# An antibody Fv against a bacterial DUF4160 domain-containing protein

The starting design was an antibody Fv modelled against a bacterial DUF4160 domain-containing protein. All structures and binding outcomes here were computed, and none was measured.

Target: MFRIKGYRFYFLSNEESRMHIHIECEDGEAKFWIEPIVSLATYCRLKSHKLNEIQRIVEWKKDEIVKEWKKYFGKR

Starting design: VH: EVQLLESGGGLVQPGGSLRLSCAASGFTFSSYWMAWVRQAPGKGLEWVSLLTRFSGETYYADSVKGRFTISRDNSKNTLFLQMNRLRVEDTAVYFCVRLTFRGGFYADLWGRGTLVTVSS VL: DIQMTQSPSTLSASVGDRVTMTCRASQTISDDLAWYQQKPGKAPKLLIYQASKLESGIPSRFSGSGSGTEFTLTISSLQPDDVATYYCQQDYRLYTFGLGTKVEIK

Predicted complex (target, then binder):
Amino acid sequence: MFRIKGYRFYFLSNEESRMHIHIECEDGEAKFWIEPIVSLATYCRLKSHKLNEIQRIVEWKKDEIVKEWKKYFGKR
Amino acid sequence: EVQLLESGGGLVQPGGSLRLSCAASGFTFSSYWMAWVRQAPGKGLEWVSLLTRFSGETYYADSVKGRFTISRDNSKNTLFLQMNRLRVEDTAVYFCVRLTFRGGFYADLWGRGTLVTVSS
Amino acid sequence: DIQMTQSPSTLSASVGDRVTMTCRASQTISDDLAWYQQKPGKAPKLLIYQASKLESGIPSRFSGSGSGTEFTLTISSLQPDDVATYYCQQDYRLYTFGLGTKVEIK
């Protein structure tokens, strides 16, 4: 979907009905829920300062993420 | 040396099952996304299944969902594909694939493939 | 699903020719595109990632360009070793391969 600061923000599938986005970087990965609020779902090998940075980016890009999610997976 | 080696292919009747194995060597297996990609005779490439490196999440093509299960054993450097309720359209060469992060995940290492034939 | 359309399906050229083939996505995929080479009876090999980045060990005569929906793979001077089928693949959302372009020597 987009890349910022060595993070790749992307979608994989709609098998989970709850809106989410994946984040990958060289040293780790995370998944964030978008609704009802932006919140960390899971992570591996990322320190809290990176998770906080990622959360701020997801919050900043939330409307774009919601638009792209609905484009590919609909409102479910 | 760095390589992937598939095994477990063969002839099976429709409705049957096979389990494919992929032995990895020469790299830190647990640090990579792994996938299965297949190619029907005379046809193009089709991704089948994907397994993520850290969280261990699994994803499947619609054509195989509910029938195929991808898994890995990091202690044995081995990737698996359990194929159940096989259909004639599952006939293909199945490739084991390593996906490397480069701002996206790209298949930079492929096995030689193993042939699965589903025929009555 | 994101569909990938490759053209032409078959391409014949002479040794030394500049060869260009295209890949079109059914929607924008940014630069999330890879190119693979597959020789008969062999596994595919990665050539290009992120639309334009050359994989290590691939000859510099291969280049990729494009973004959004239209992408090209170019071989600046076709060699006999380049006889193969070339596949594009998007990774913007999951994975989709094109159907391939088969390159032949006249």

With each chain numbered sequentially, the Fv sat mainly across the target's strands. Heavy-chain CDR-H2 lay along target E24 to K31, where heavy-chain R53 and E57 formed salt bridges with those two residues, respectively. CDR-H3 covered target R8 and E24. Light-chain D31, D32 and D91 paired with target R3 and R8 between them, and CDR-L3 reached the helix bearing target Y72.

## Round 1: heavy-chain G103V, light-chain Q27I and Y92N

The heavy-chain G103 backbone hydrogen-bonded to target R3. Light-chain Q27 and Y92 rested against target Y72, with Y92 also contacting target M1 and E68. Taken together, the swaps appeared to disfavor binding strongly. The variant could not be placed reliably, and no single swap could be blamed.

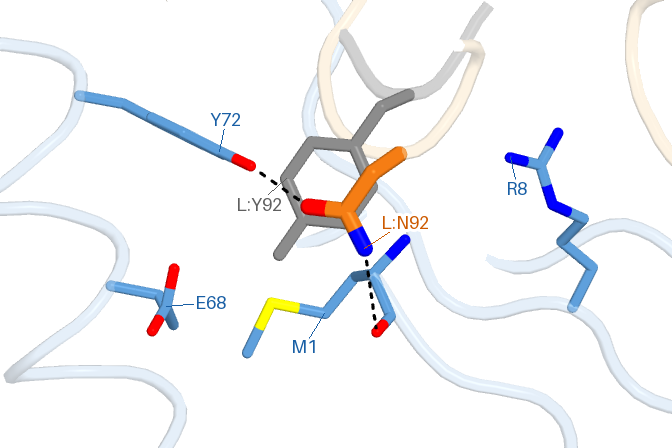
Light-chain Y92N (old side chain gray, new orange) with target M1, R8, E68 and Y72 (blue). Here and below, any dashes link polar atoms that lie close in one sampled model; the text goes by what most predictions agree on, which may be fewer bonds.

## Round 2: heavy-chain F101L

Heavy-chain F101 lay against target R8, E24, C25 and E26. Relative to the running best, F101L probably bound far worse. No dependable binding mode emerged, suggesting that this patch needs a broad, flat ring that leucine cannot supply.

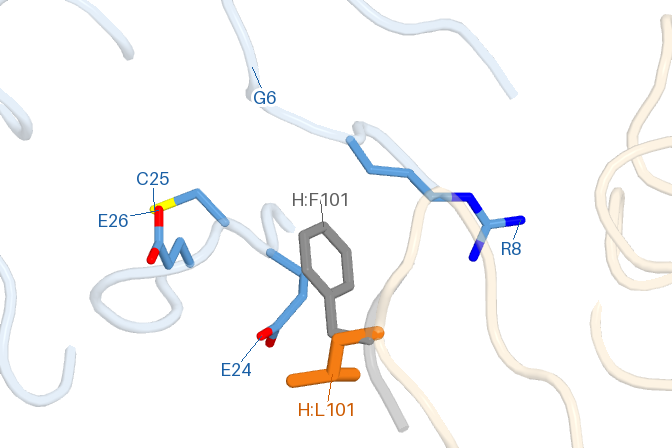
Heavy-chain F101L with target R8, E24, C25 and E26.

## Round 3: heavy-chain Y59R, G103A and Y106W

Heavy-chain Y59 touched target L12 and S13 and hydrogen-bonded to target H22. Heavy-chain G103 held target R3 through its backbone, and heavy-chain Y106 only grazed that arginine. Under these swaps, predicted binding was better, and all three were carried forward.

Heavy-chain R59 hydrogen-bonded to the target's L12 backbone and Y72, A103 added a backbone bond to target R8, and W106 made no lasting contact. The new hydrogen bonds may have helped, but the credit could not be divided.

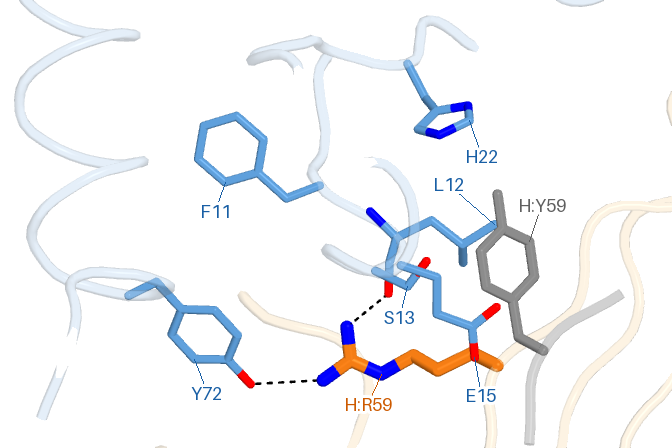
Heavy-chain Y59R with target L12, S13, H22 and Y72.

## Round 4: heavy-chain F54S

Heavy-chain F54 nestled against target G28, E29, C44 and R45. The F54S variant looked like a far worse binder than the running best in the prediction. Serine hydrogen-bonded to target E29 and R45, but heavy-chain W33 and R53 lost contacts. Small polar contacts apparently could not replace the ring's buried surface.

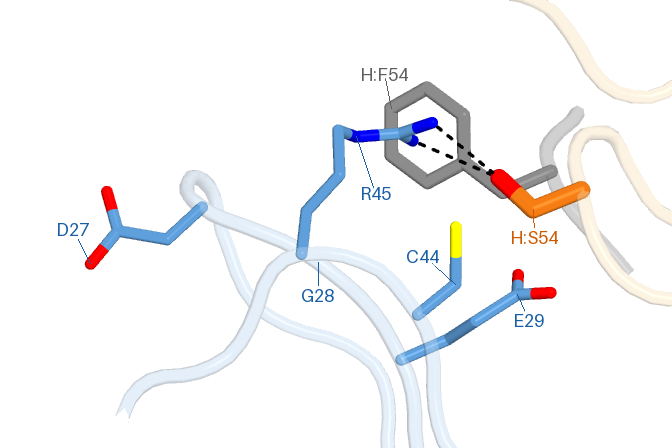
Heavy-chain F54S with target G28, E29, C44 and R45.

## Round 5: heavy-chain T52S and R59Y, light-chain D32Y

Heavy-chain T52 brushed target Y10, L12 and E29, and heavy-chain R59 bonded to target L12 and Y72. Light-chain D32 formed salt bridges with target R3 and R8. Against the running best, this variant lost heavily on predicted affinity. Its placement was too uncertain for contacts to explain why.

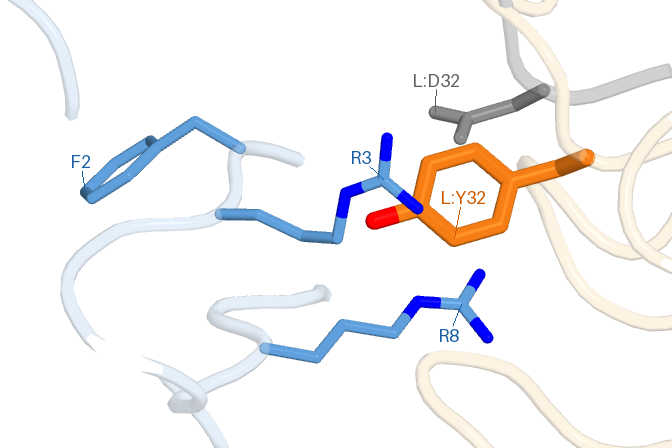
Light-chain D32Y with target F2, R3 and R8.

## Round 6: light-chain D32T

This swap replaced only the light-chain aspartate bridging target R3 and R8. With D32T, computed affinity decreased relative to the running best. Threonine scarcely reached either arginine, so it probably gave up the salt bridges without offering anything in return.

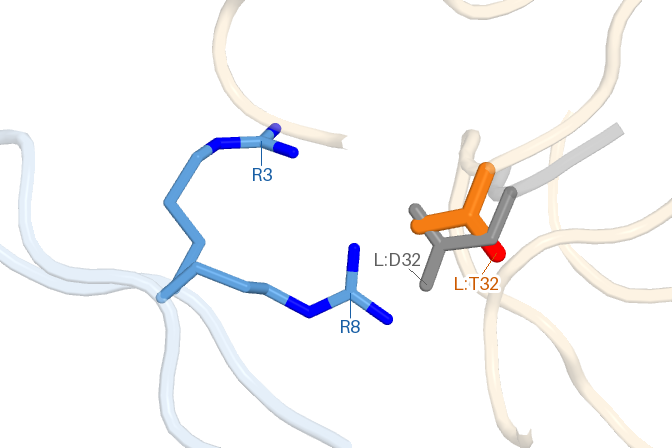
Light-chain D32T with target R3 and R8.

## Round 7: heavy-chain L50A and F54L, light-chain L94M

Heavy-chain L50 skimmed target L12, heavy-chain F54 covered target G28, E29, C44 and R45, and light-chain L94 leaned on target Y10. As a set, the swaps appeared to disfavor binding sharply. No trustworthy complex formed. Losing the F54 ring was a plausible cause, given round 4, though it was not isolated here.

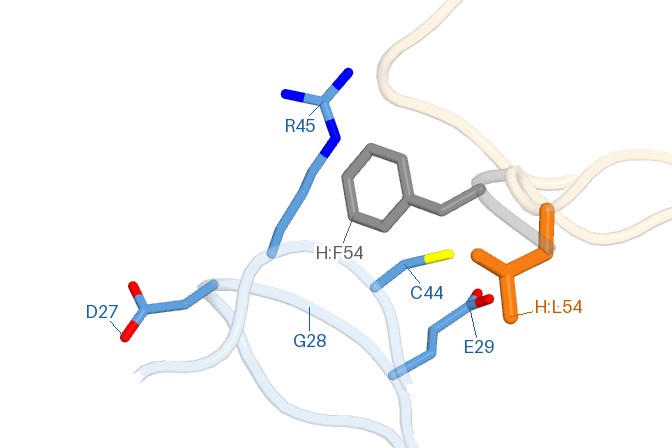
Heavy-chain F54L, laid onto the earlier design's pose, with target G28, E29, C44 and R45.

## Round 8: heavy-chain W33Y and T52R, light-chain D32N

Heavy-chain W33 pressed against target Y10 and E24 and hydrogen-bonded to target E29, which heavy-chain T52 also brushed. Light-chain D32 paired with target R3 and R8. Relative to the running best, the variant probably bound much worse. Its position was unresolved, so a smaller ring, crowding by arginine and lost charge all remained possible causes.

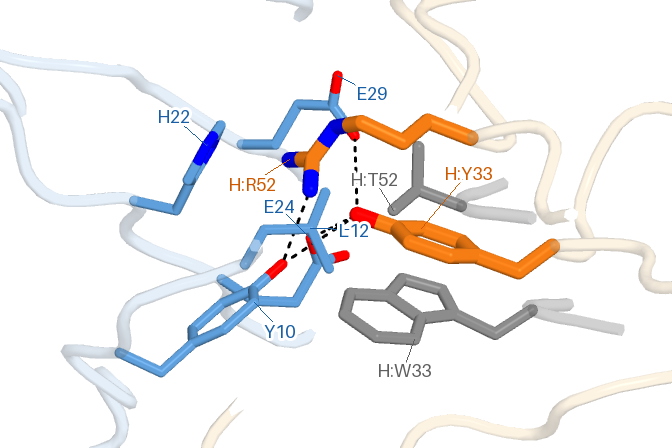
Heavy-chain W33Y and T52R with target Y10, L12, E24 and E29.

## Round 9: heavy-chain F54Y and T58D, light-chain Y92W

Heavy-chain F54 occupied the patch beside target C44, heavy-chain T58 grazed target L12, and light-chain Y92 met target M1 through packing and a backbone hydrogen bond. Under these swaps, modelled binding was far worse.

Both new rings kept their packing partners, and heavy-chain D58 lay loosely by target E15. The backbone bond to target M1 disappeared, as did the bond from heavy-chain R59 to target Y72, but these changes did not clearly explain so large a drop.

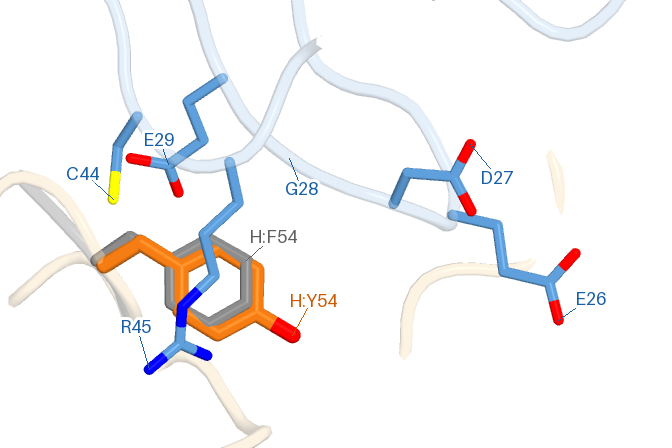
Heavy-chain F54Y with target G28, E29, C44 and R45.

## Round 10: heavy-chain F105G, light-chain D91Y and L94P

Heavy-chain F105 covered target Y10 and E24, light-chain D91 formed a salt bridge with target R8, and light-chain L94 touched target Y10. The modelled variant looked like a much worse binder than the running best. It found no convincing placement, perhaps because it removed a ring and a charge pair while constraining CDR-L3 with proline.

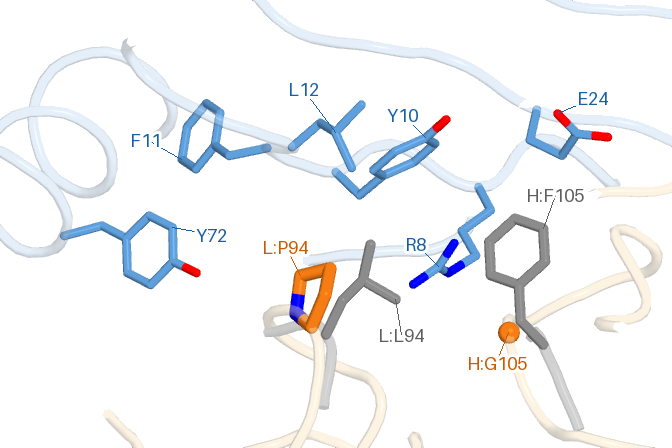
Light-chain L94P and heavy-chain F105G with target R8, Y10 and E24.

## Round 11: heavy-chain A103G, light-chain D32F and R93Y

Heavy-chain A103 and light-chain D32 both engaged target R3 and R8, through backbone bonds and salt bridges respectively. Light-chain R93 rested on target Y72. Against the running best, this variant won on predicted affinity, and all three swaps were kept.

Light-chain F32 packed against target F2, R3 and R8, and light-chain Y93 against target F11 and Y72. Heavy-chain G103 bonded only to target R3. Aromatic faces can stack on arginines, so phenylalanine may have compensated for the salt bridges where threonine had not. Its contribution was not isolated, and the similar tyrosine had been part of round 5's unfavorable set.

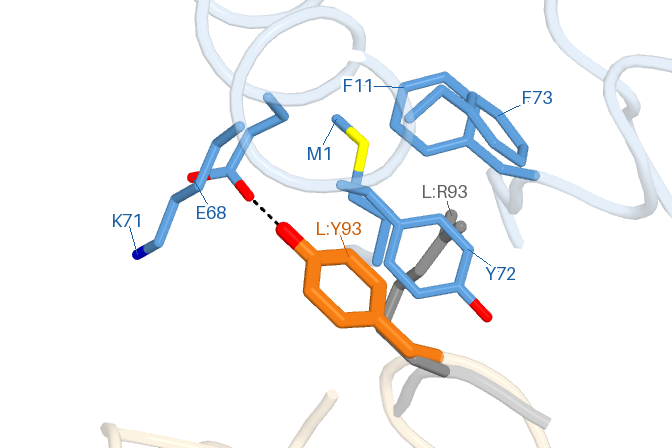
Light-chain R93Y with target F11, E68, Y72 and F73.

## Round 12: heavy-chain R59Y

Heavy-chain R59 lay against target L12 and hydrogen-bonded to its backbone. With R59Y, computed affinity roughly matched the running best, and arginine stayed. Tyrosine contacted target L12 and S13, while heavy-chain K65 gained a salt bridge with target E15. Either side chain seemed adequate, casting doubt on Y59R as the source of round 3's gain.

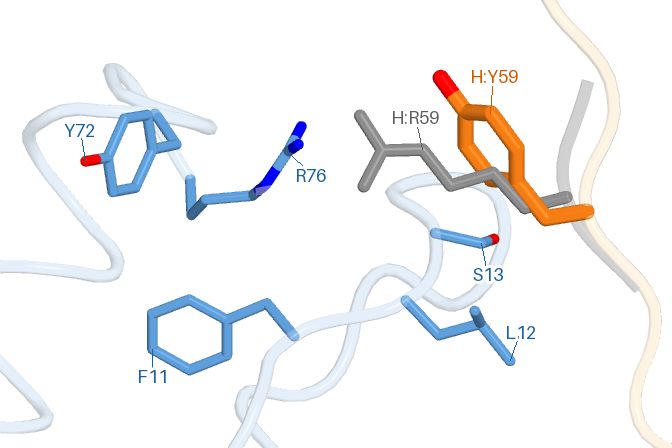
Heavy-chain R59Y with target L12, S13 and Y72.

## Round 13: heavy-chain S55L

Heavy-chain S55 hydrogen-bonded to target E29 through both backbone and side chain. Taken on its own, S55L appeared to favor binding, and it joined the running best. Leucine kept the backbone bond and spread across target E29, A30, T42, Y43 and C44. Burying that surface probably outweighed the lost hydroxyl bond.

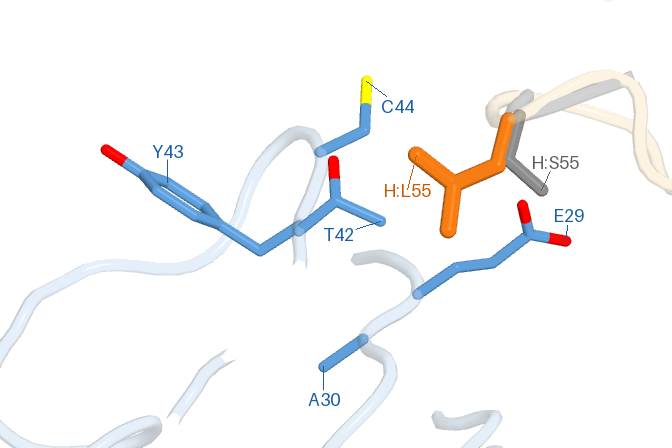
Heavy-chain S55L with target E29, A30, T42, Y43 and C44.

## Round 14: heavy-chain T52K and F101V, light-chain D91Q

Heavy-chain T52 lightly touched target Y10, L12 and E29, heavy-chain F101 covered target R8, E24 and C25, and light-chain D91 paired with target R8. Relative to the running best, the variant probably bound far worse.

Heavy-chain K52 gained a salt bridge with target E29, but heavy-chain V101 no longer reached target R8, and light-chain Q91 kept only a backbone bond to it. A loosened hold on that arginine may have outweighed the gain.

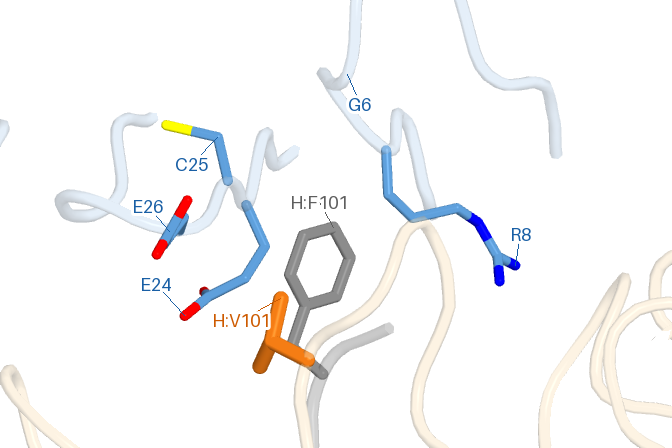
Heavy-chain F101V with target R8, E24, C25 and E26.

## Round 15: heavy-chain R59Y, light-chain S30F and D91N

Heavy-chain R59 bonded to target L12 and Y72, light-chain S30 had no stable target contact, and light-chain D91 bridged to target R8. Under these swaps, predicted binding was far worse.

Heavy-chain Y59 still touched target L12, light-chain F30 found no steady partner, and light-chain N91 traded the salt bridge for a hydrogen bond. Since R59Y had been about neutral earlier, the lost charge was the likeliest cause, though S30F was not excluded.

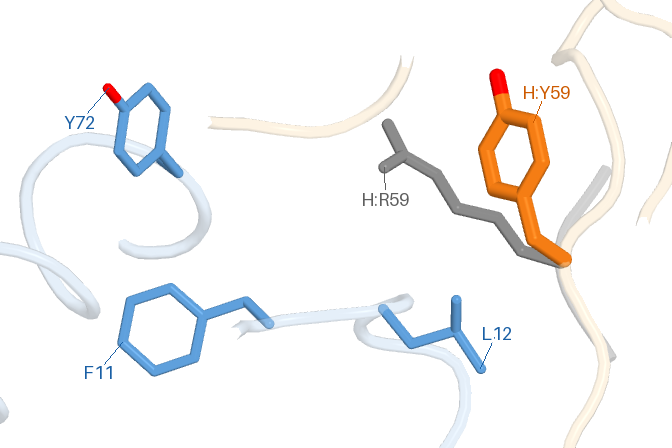
Heavy-chain R59Y with target F11, L12 and Y72.

## The best design and what the target wants

The round 13 design was the best overall, predicted to bind far better than the start, with a confidently modelled interface. It carried heavy-chain S55L, Y59R and Y106W and light-chain D32F and R93Y.

Final design: VH: EVQLLESGGGLVQPGGSLRLSCAASGFTFSSYWMAWVRQAPGKGLEWVSLLTRFLGETRYADSVKGRFTISRDNSKNTLFLQMNRLRVEDTAVYFCVRLTFRGGFWADLWGRGTLVTVSS VL: DIQMTQSPSTLSASVGDRVTMTCRASQTISDFLAWYQQKPGKAPKLLIYQASKLESGIPSRFSGSGSGTEFTLTISSLQPDDVATYYCQQDYYLYTFGLGTKVEIK

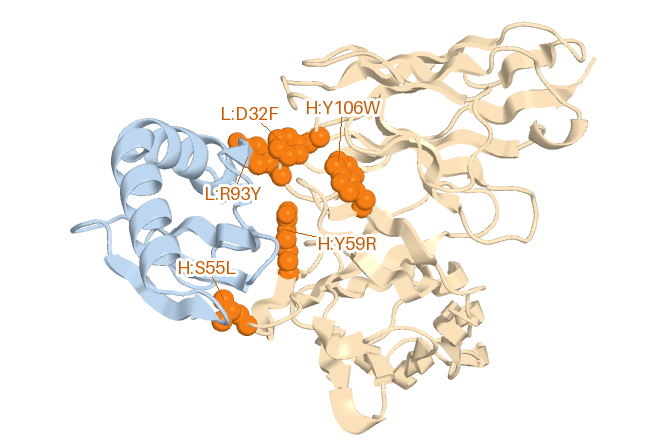
The final complex, with the target pale blue, the binder pale orange and side chains differing from the start as orange spheres.

The predictions most clearly favored three heavy-chain side chains, each tested alone: F101 over target R8, E24 and C25, F54 beside target C44 and R45, and L55 against target T42 to C44. Heavy-chain position 59 accepted arginine or tyrosine. Heavy-chain W33, R53 and F105 surrounded target E24, though none was tested separately.

Around target R3 and R8, the predictions favored an acid at light-chain 91, an acid or phenylalanine at light-chain 32, and glycine or alanine at heavy-chain 103. Tyrosine at light-chain 93 suited target F11 and Y72. Support for these came mostly from combined swaps.

The predictions argued against shrinking either heavy-chain F54 or F101, putting threonine at light-chain 32 and, less certainly, removing the charge of light-chain D91.